Designing a minibinder for a Phaeodactylibacter arabinanase-domain protein

The target is an extracellular endo-alpha-(1->5)-L-arabinanase C-terminal domain-containing protein from Phaeodactylibacter, and the sequence used may be just one domain of it.

Target sequence: MKLLFSISCLLIAPFWLAGQDVFDFTGTWEGILTQEEGGYTPEYAFKLVLEQDGMDIKGRSFVKYGEIYAEMELEGRLIGNRAIHWEEIKLLDNWKHEHMEWCYKRADLFVVKRGAKPKLEGPWSGNTGEADCVPGKIKVSRVSPRA

Starting binder, 94 residues: MTMKELYEAAKEILEKFGEEGQIFINLLRYFIENEIDPEDFFYFIYNDVREALRSFIDDEEKKELVEEFEEIQDELYKFYKEGDFSFLAELKKE

Predicted starting complex, target first:
């Protein structure tokens, strides 16, 4: 009984337990960043340029809506094998309307599709330094494995 | 236990892991709210969360929590094995 149970568990173990690899997030990722109700616009064009070194993530984020844009420096880390957490740490370049304030974002993203054209998605939130931002979602696909 | 009870128990354990646990909760909630492929939900909770929590194995205070979480994972695996993913729709109603 005990031995048969042990054998059954091994025989039915999911295949993804047998060959776990840490996903390599390095690359250029393009897609969208959304905001819930109350945000400036429901959707921005969004890009991540990521470099992974072990458990560490470094890179840049780019948001754009019409003439409004921002480039931010970000830092992050791997979470498990297929997710990342990152935070924007510095505004590098931008243009905005006088009354706007940029949100310094943080996000938790996971790999929803693996293979030749993987996809990342997850929630983001942030703060302008004075106030919490209207949060939303990020959805991107890797368009190049090079940062 | 029902899937709802298992998920809530998993969440209560993750809350005791500080910022790391909250990141996992944020992603699990995202999976449910956005109807992400159930295979990705189970892969995440069974592999990614498990791997991250085992980094606390040398912390005597958290060792029992890691073991308890692994028991919940084993129960959740039964639903994956049976191919019954209807529970995700029930969790979204909450």
């Amino acid at each position: 009984m005990k031995l048969l149970f042990s054998i059954s568990c091994l025989l039915i173990a999911p295949f993804w337990l047998a060959g776990q690899d840490v996903f390599d997030f390095t690359g250029t990722w393009e897609g969208i960043l959304t905001q819930e109700e109350g945000g400036y616009t429901p959707e921005y064009a969004f890009k991540l340029v990521l470099e992974q070194d072990g458990m560490d993530i470094k890179g840049r984020s780019f948001v754009k809506y019409g003439e409004i844009y921002a480039e931010m420096e970000l830092e992050g880390r791997l979470i498990g094998n297929r997710a990342i957490h990152w935070e924007e740490i510095k505004l590098l370049d931008n243009w905005k309307h006088e009354h706007m304030e940029w949100c310094y974002k943080r996000a938790d993203l996971f790999v929803v599709k693996r293979g030749a054209k993987p996809k990342l998605e997850g929630p983001w939130s942030g703060n302008t330094g004075e106030a919490d931002c209207v949060p939303g979602k990020i959805k991107v696909s890797r368009v190049s494995p090079r940062a | 236990m029902t899937m709802k009870e298992l998920y809530e128990a998993a969440k209560e354990i993750l809350e005791k892991f500080g910022e790391e646990g909250q990141i996992f909760i944020n992603l699990l909630r995202y999976f449910i709210e956005n109807e992400i492929d159930p295979e990705d939900f189970f892969y995440f909770i069974y592999n990614d969360v498990r791997e991250a929590l085992r980094s606390f194995i040398d912390d005597e205070e958290k060792k029992e929590l890691v073991e308890e979480f692994e028991e919940i994972q084993d129960e959740l695996y039964k639903f994956y094995k049976e191919g019954d993913f209807s529970f995700l729709a029930e969790l979204k109603k909450e």

The site is a face of strands bordered by loops. The target's strands present the nonpolar F110, V112 and P123 among the charged D108, E121 and K137, and a loop from I79 to R82 lies alongside. All structures and binding effects described here come from computation, and none has been measured in the laboratory.

The starting binder lays its second helix across the strands, with L27 against the target's D108 and L109, and F31 against the target's F110. Binder residues N26, Y30 and N34 hydrogen-bond to the target's D108, E121 and K137, respectively. From the binder's third helix, D40 and D48 engage the target's loop. Each design makes one or two replacements in the binder and is compared with the best design so far, initially this starting sequence.

L27F/I36L is expected to reduce affinity sharply. The binder's L27 rests against the target's D108 and L109, and phenylalanine reaches A83 and F110 as well. Binder loop position 36 only grazes the target's V112 and E121 with either side chain. The wider contact does not explain the loss. The ring may be too bulky, though I36L could also be responsible.

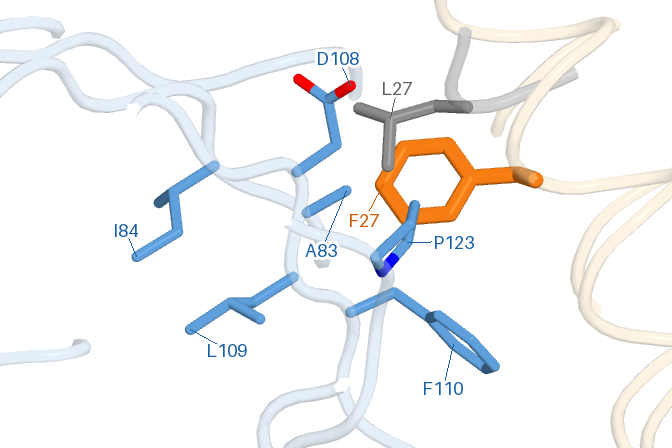
L27F beside the target's A83, D108, L109 and F110, with the old side chain in gray, the new one in orange and target residues in blue. Throughout, dashed lines are the polar contacts of just the one model drawn; the description keeps to bonds found in a majority of the models.

With E19R/E39A, predicted affinity is lower. The binder's E19 sits near the like-charged target residue E87 but forms a salt bridge with the target's R106. Arginine gives up that bridge and hardly reaches E87, so reversing the charge seems to gain little. E39A removes a faint contact with the target's F15, and the binder's L27 also loses touch with the target's L109.

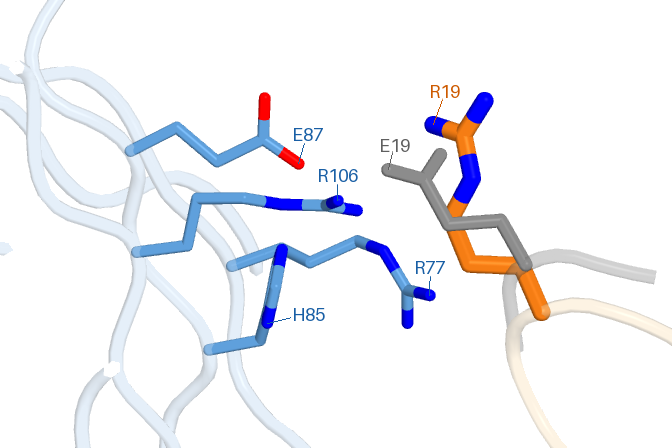
E19R with the target's R77, H85, E87 and R106.

F31W alone is expected to reduce affinity. Both rings lie against the target's F110, so the larger indole finds no new partner. Elsewhere, the binder's E19 gains a salt bridge to the target's R77, while its D48 loses a hydrogen bond to the backbone of the target's N81. The extra bulk may shift how the binder sits.

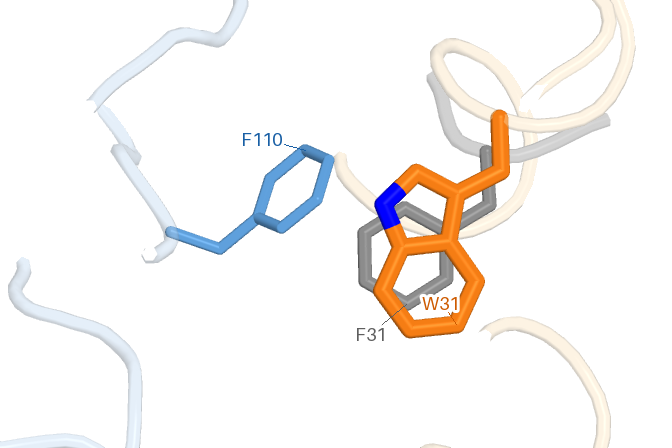
F31W next to the target's F110.

Predicted affinity is higher with I23P/F87G. Proline keeps isoleucine's contacts with the target's I79, H85 and D108, and binder position 87 stays clear of the target. The binder's E19 no longer sits near the target's like-charged E87, although its E20 loses a salt bridge to the target's R77. Proline is often tolerated near the start of a helix, as here, and may stiffen it, but neither replacement can be credited separately. Both are carried forward in the new best design so far.

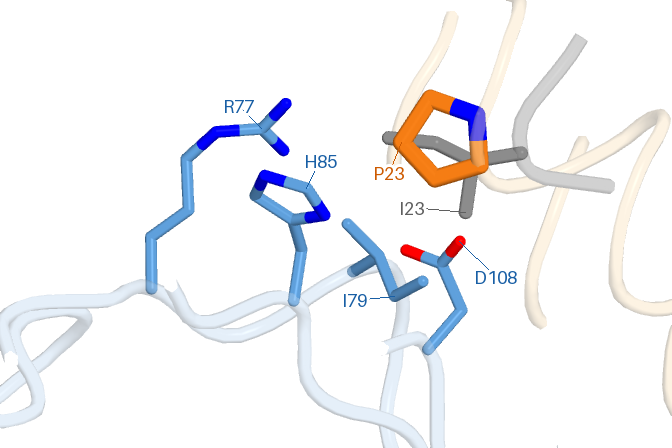
I23P among the target's R77, I79, H85 and D108.

F24L/I72L leaves predicted affinity about the same. Leucine covers the target's I79 as phenylalanine does, suggesting that binder position 24 can do without an aromatic ring. Position 72, in the binder's fourth helix, makes no lasting contact either way. The pair is not kept.

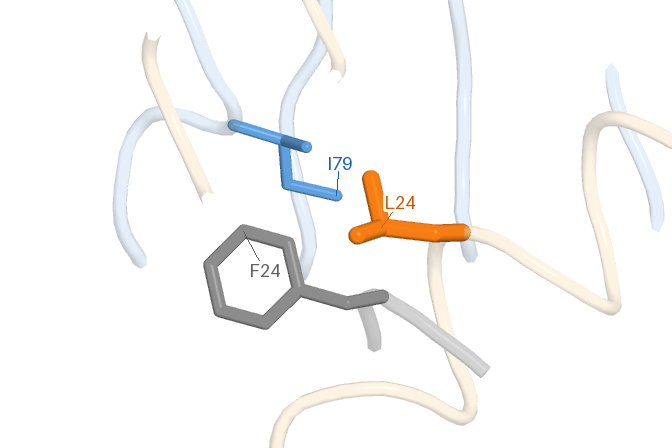
F24L beside the target's I79.

D74E/L91V is likewise expected to have little effect on affinity, and is set aside. The longer glutamate just brushes the target's F5, and the binder's nearby Y77 gains contact with the target's P14. Position 91, in the binder's fifth helix, remains away from the target.

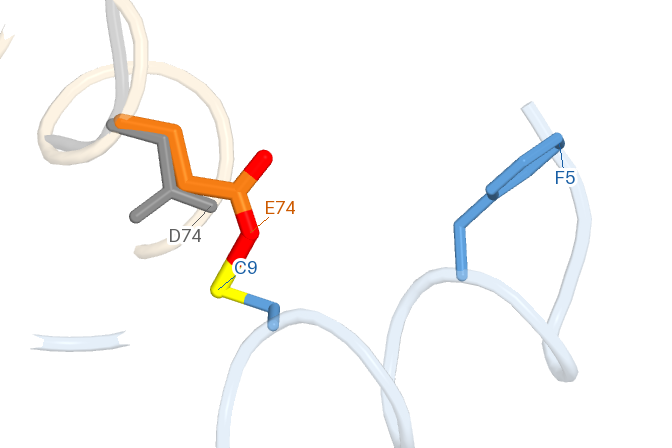
D74E near the target's F5 and C9, with the old binder superposed on the new pose.

For Y30F/F31Y, predicted affinity is far lower, and the binder cannot be placed reliably. Before the replacements, its Y30 lies across the target's F110, E121, G122, P123 and K137 and hydrogen-bonds to E121, while its F31 meets the target's F110. The pair removes a hydroxyl suited to bonding with glutamate and adds one at a nonpolar contact. Either could be costly.

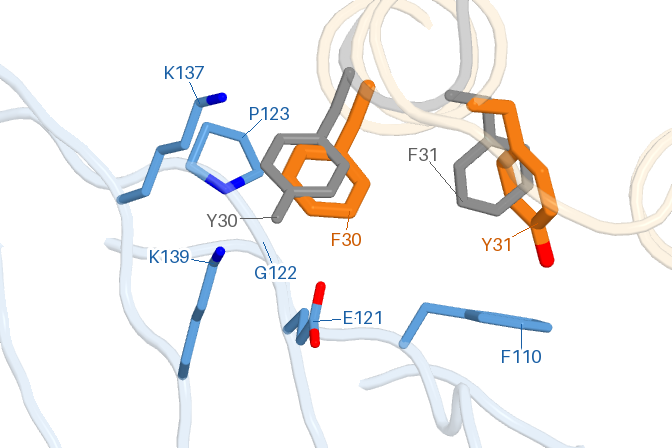
Y30F/F31Y with the target's F110, E121, G122, P123 and K137.

P23Y/F44Y is expected to reduce affinity greatly. Tyrosine at binder position 23 keeps contact with the target's I79 and H85 and adds a hydrogen bond to H85, but loses proline's contact with D108. Tyrosine at 44 only skims the target's R82 and A83, and the binder's D48 comes away from the target's G80. One or both tyrosines may fit too poorly for the new bond to compensate.

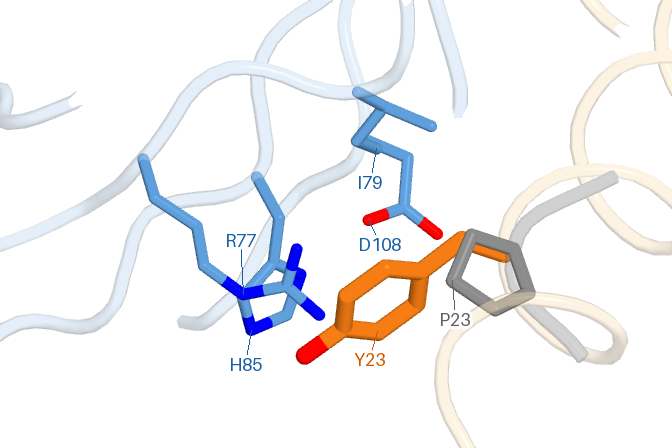
P23Y near the target's I79, H85 and D108, with the old binder superposed on the new pose.

N26K/D48S also gives much lower predicted affinity, with no dependable model of the complex. The binder's N26 normally hydrogen-bonds to the target's D108, and its D48 to the backbone of the target's N81 and R82. Lysine complements D108 in charge but may be too long, while serine lacks the reach and charge that suit aspartate to backbone NH groups. The two effects cannot be separated.

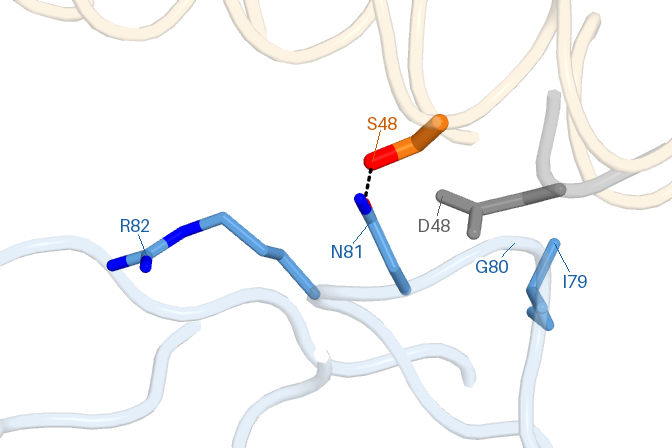
D48S at the target's loop of I79, G80, N81 and R82.

E20R/A52Q is expected to enhance affinity. Alanine at binder position 52 scarcely reaches the target's G80, whereas the longer glutamine lies against I79. Arginine at 20 loses glutamate's marginal contact with the target's R77. The binder's I36, Y43 and D48 gain contacts with the target's V112, F110 and N81, respectively, while its P23 leaves the target's I79 and H85. The benefit may come from this broader resettling. With both replacements, this becomes the best design so far.

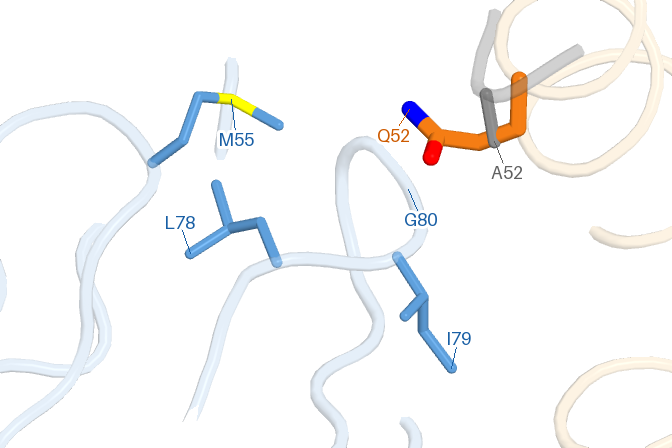
A52Q alongside the target's L78, I79 and G80.

Predicted affinity falls with D48Y. Tyrosine touches the target's I79, G80, A83 and F110 and hydrogen-bonds to the backbone of I79, but gives up aspartate's bonds to the N81 and R82 backbone. The binder's D40 also loses its salt bridge with the target's R82. This single replacement suggests that a small carboxylate fitted to the loop is worth more than a large ring with a wider reach.

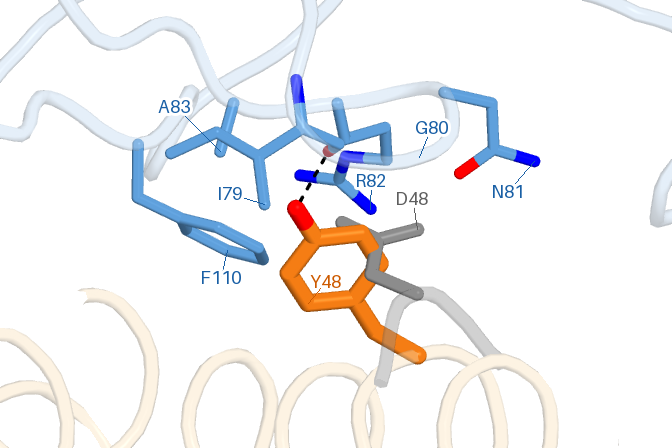
D48Y with the target's I79, G80, N81, R82, A83 and F110.

F31W, now made in the updated binder, again gives lower predicted affinity. Tryptophan still meets only the target's F110. The binder's Y30 and I36 gain contact with that ring, but its D40 and Y43 lose theirs, and I36 leaves the target's V112. The same outcome in two backgrounds supports the idea that the indole is too large here.

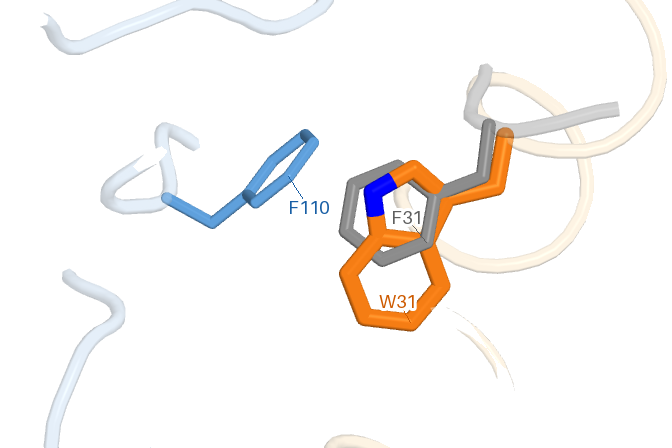
F31W against the target's F110.

Y43Q/N47L makes no clear difference to predicted affinity. The binder's Y43 hydrogen-bonds to the target's Q20 and lies against Q20, R82 and F110, whereas glutamine makes just a hydrogen bond to R82. At binder position 47, leucine trades asparagine's contact with the target's W16 for a slight one with G19. The lost contacts appear dispensable, but the pair is not adopted.

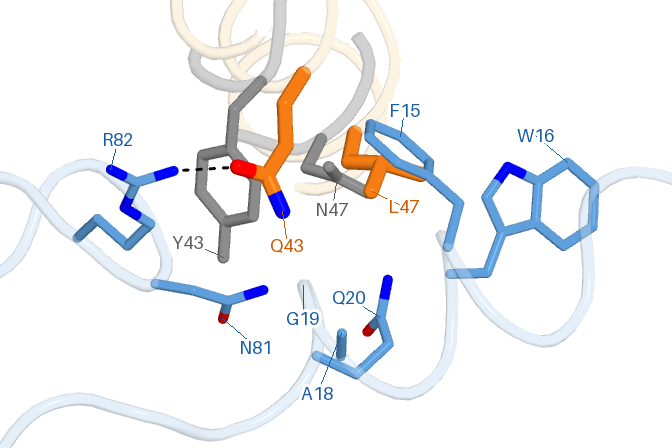
Y43Q/N47L near the target's W16, G19, Q20 and R82.

With Y43R/Y46H, predicted affinity is again essentially unchanged, and the best design so far stands. Arginine has only a glancing contact with the target's R82, and histidine loses the contact that the binder's Y46 makes with the target's W16. This part of the binder's third helix seems to contribute little through its aromatic rings.

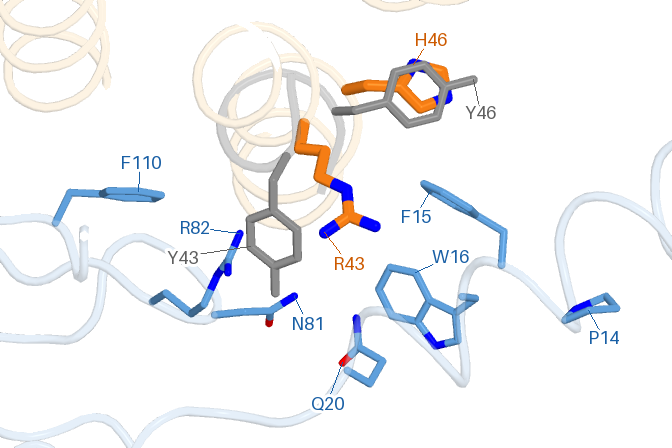
Y43R/Y46H near the target's W16, Q20, R82 and F110.

L27F/F44M is expected to reduce affinity. Phenylalanine at binder position 27 adds the target's I79 and A83 to leucine's contacts with D108, L109 and F110. Methionine at 44 keeps the target's F110 but loses A83, and the binder's D40 and Y43 also part from F110. Both designs containing L27F lose predicted affinity, which is consistent with crowding, although neither tests it alone.

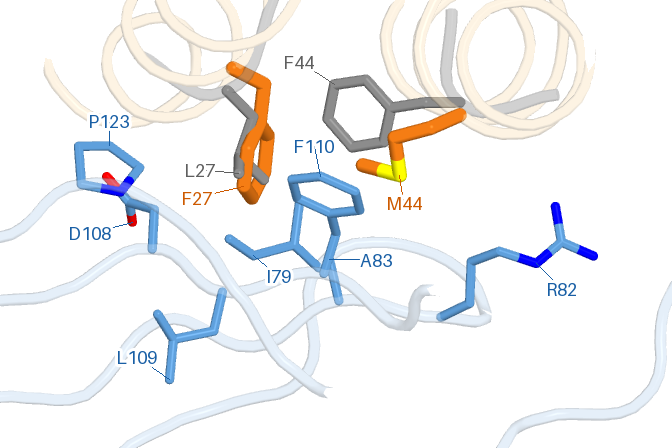
L27F/F44M among the target's I79, A83, D108, L109 and F110.

N34W/I36N lowers predicted affinity. Tryptophan stays against the target's K137 but lacks the hydrogen bond that asparagine's carbonyl can accept from lysine. The polar asparagine at binder position 36 loses isoleucine's contact with the target's V112. The binder's D37 gains a salt bridge to the target's R114, but its E35 comes near the target's like-charged E121. Either lost contact, or that repulsion, could account for the result.

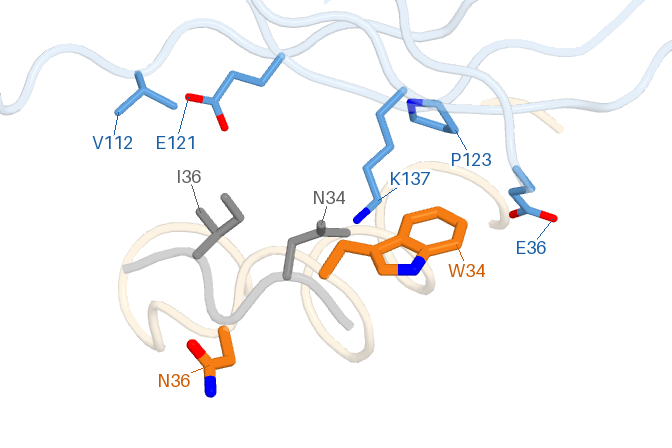
N34W/I36N with the target's V112, E121, P123 and K137.

Q52N is expected to leave affinity much as it is, so glutamine stays. The shorter amide only just reaches the target's I79. Close contact there therefore seems unnecessary, which cautions against attributing the earlier gain from E20R/A52Q to that contact.

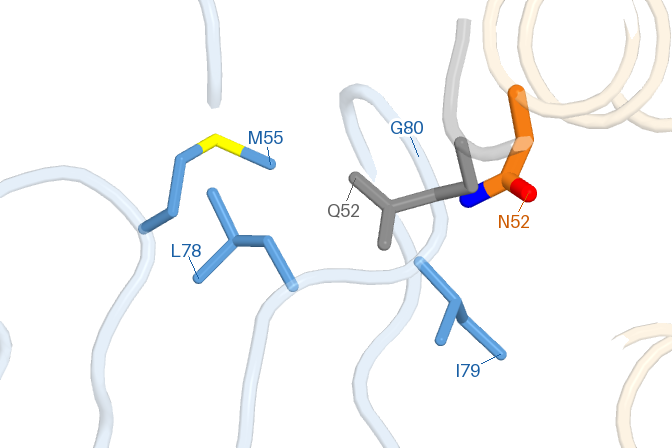
Q52N beside the target's L78, I79 and G80.

L91V on its own gives higher predicted affinity and is kept. Neither side chain touches the target. The binder's D40 moves from the target's F110 to V112 and gains a hydrogen bond to the K113 backbone, its P23 regains the target's I79, and its Y43 leaves the target's F110. Any effect is presumably indirect, perhaps through the packing of the binder's helices. The same replacement showed no benefit alongside D74E in an earlier background, so it may depend on context.

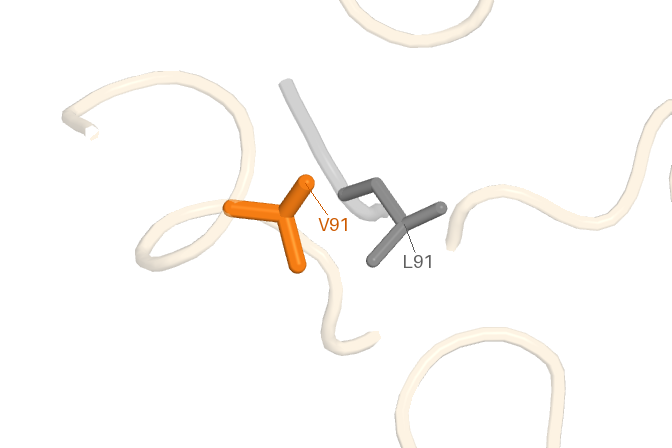
L91V, with the old binder superposed on the new pose and no target residue near enough to draw.

The best design overall carries E20R, I23P, A52Q, F87G and L91V. Its predicted affinity is far higher than the starting binder's, and its interface is modelled with confidence.

Final binder: MTMKELYEAAKEILEKFGERGQPFINLLRYFIENEIDPEDFFYFIYNDVREQLRSFIDDEEKKELVEEFEEIQDELYKFYKEGDFSGLAEVKKE

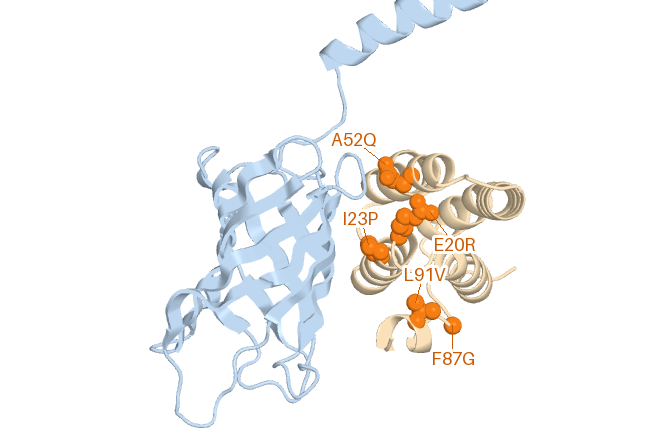
The final complex, with the target in pale blue, the binder in pale orange and side chains that differ from the start as orange spheres.

On this target, the predictions favor moderately sized nonpolar side chains around F110, held in place by specific polar contacts. In the binder, that means leucine at 27 and phenylalanine at 31 and 44, with isoleucine at 36 against the target's V112. Proline at 23 and phenylalanine or leucine at 24 cover the target's I79. The favored polar set is the binder's N26 to the target's D108, Y30 to E121, N34 to K137, D40 to R82 and the K113 backbone, and D48 to the backbone of N81 and R82. The evidence is most direct for binder positions 31 and 48, since most of the others change only in pairs and D40 is never replaced.

Binder positions 43, 46, 47 and 52 appear tolerant, and replacements away from the interface are worth exploring. The predictions argue against tryptophan at 31 and tyrosine at 48 and, less directly, against larger rings at 23, 27 and 34. Above all, they favor keeping the hydrogen bonds to the target's strands and loop over adding bulk to touch more of its surface.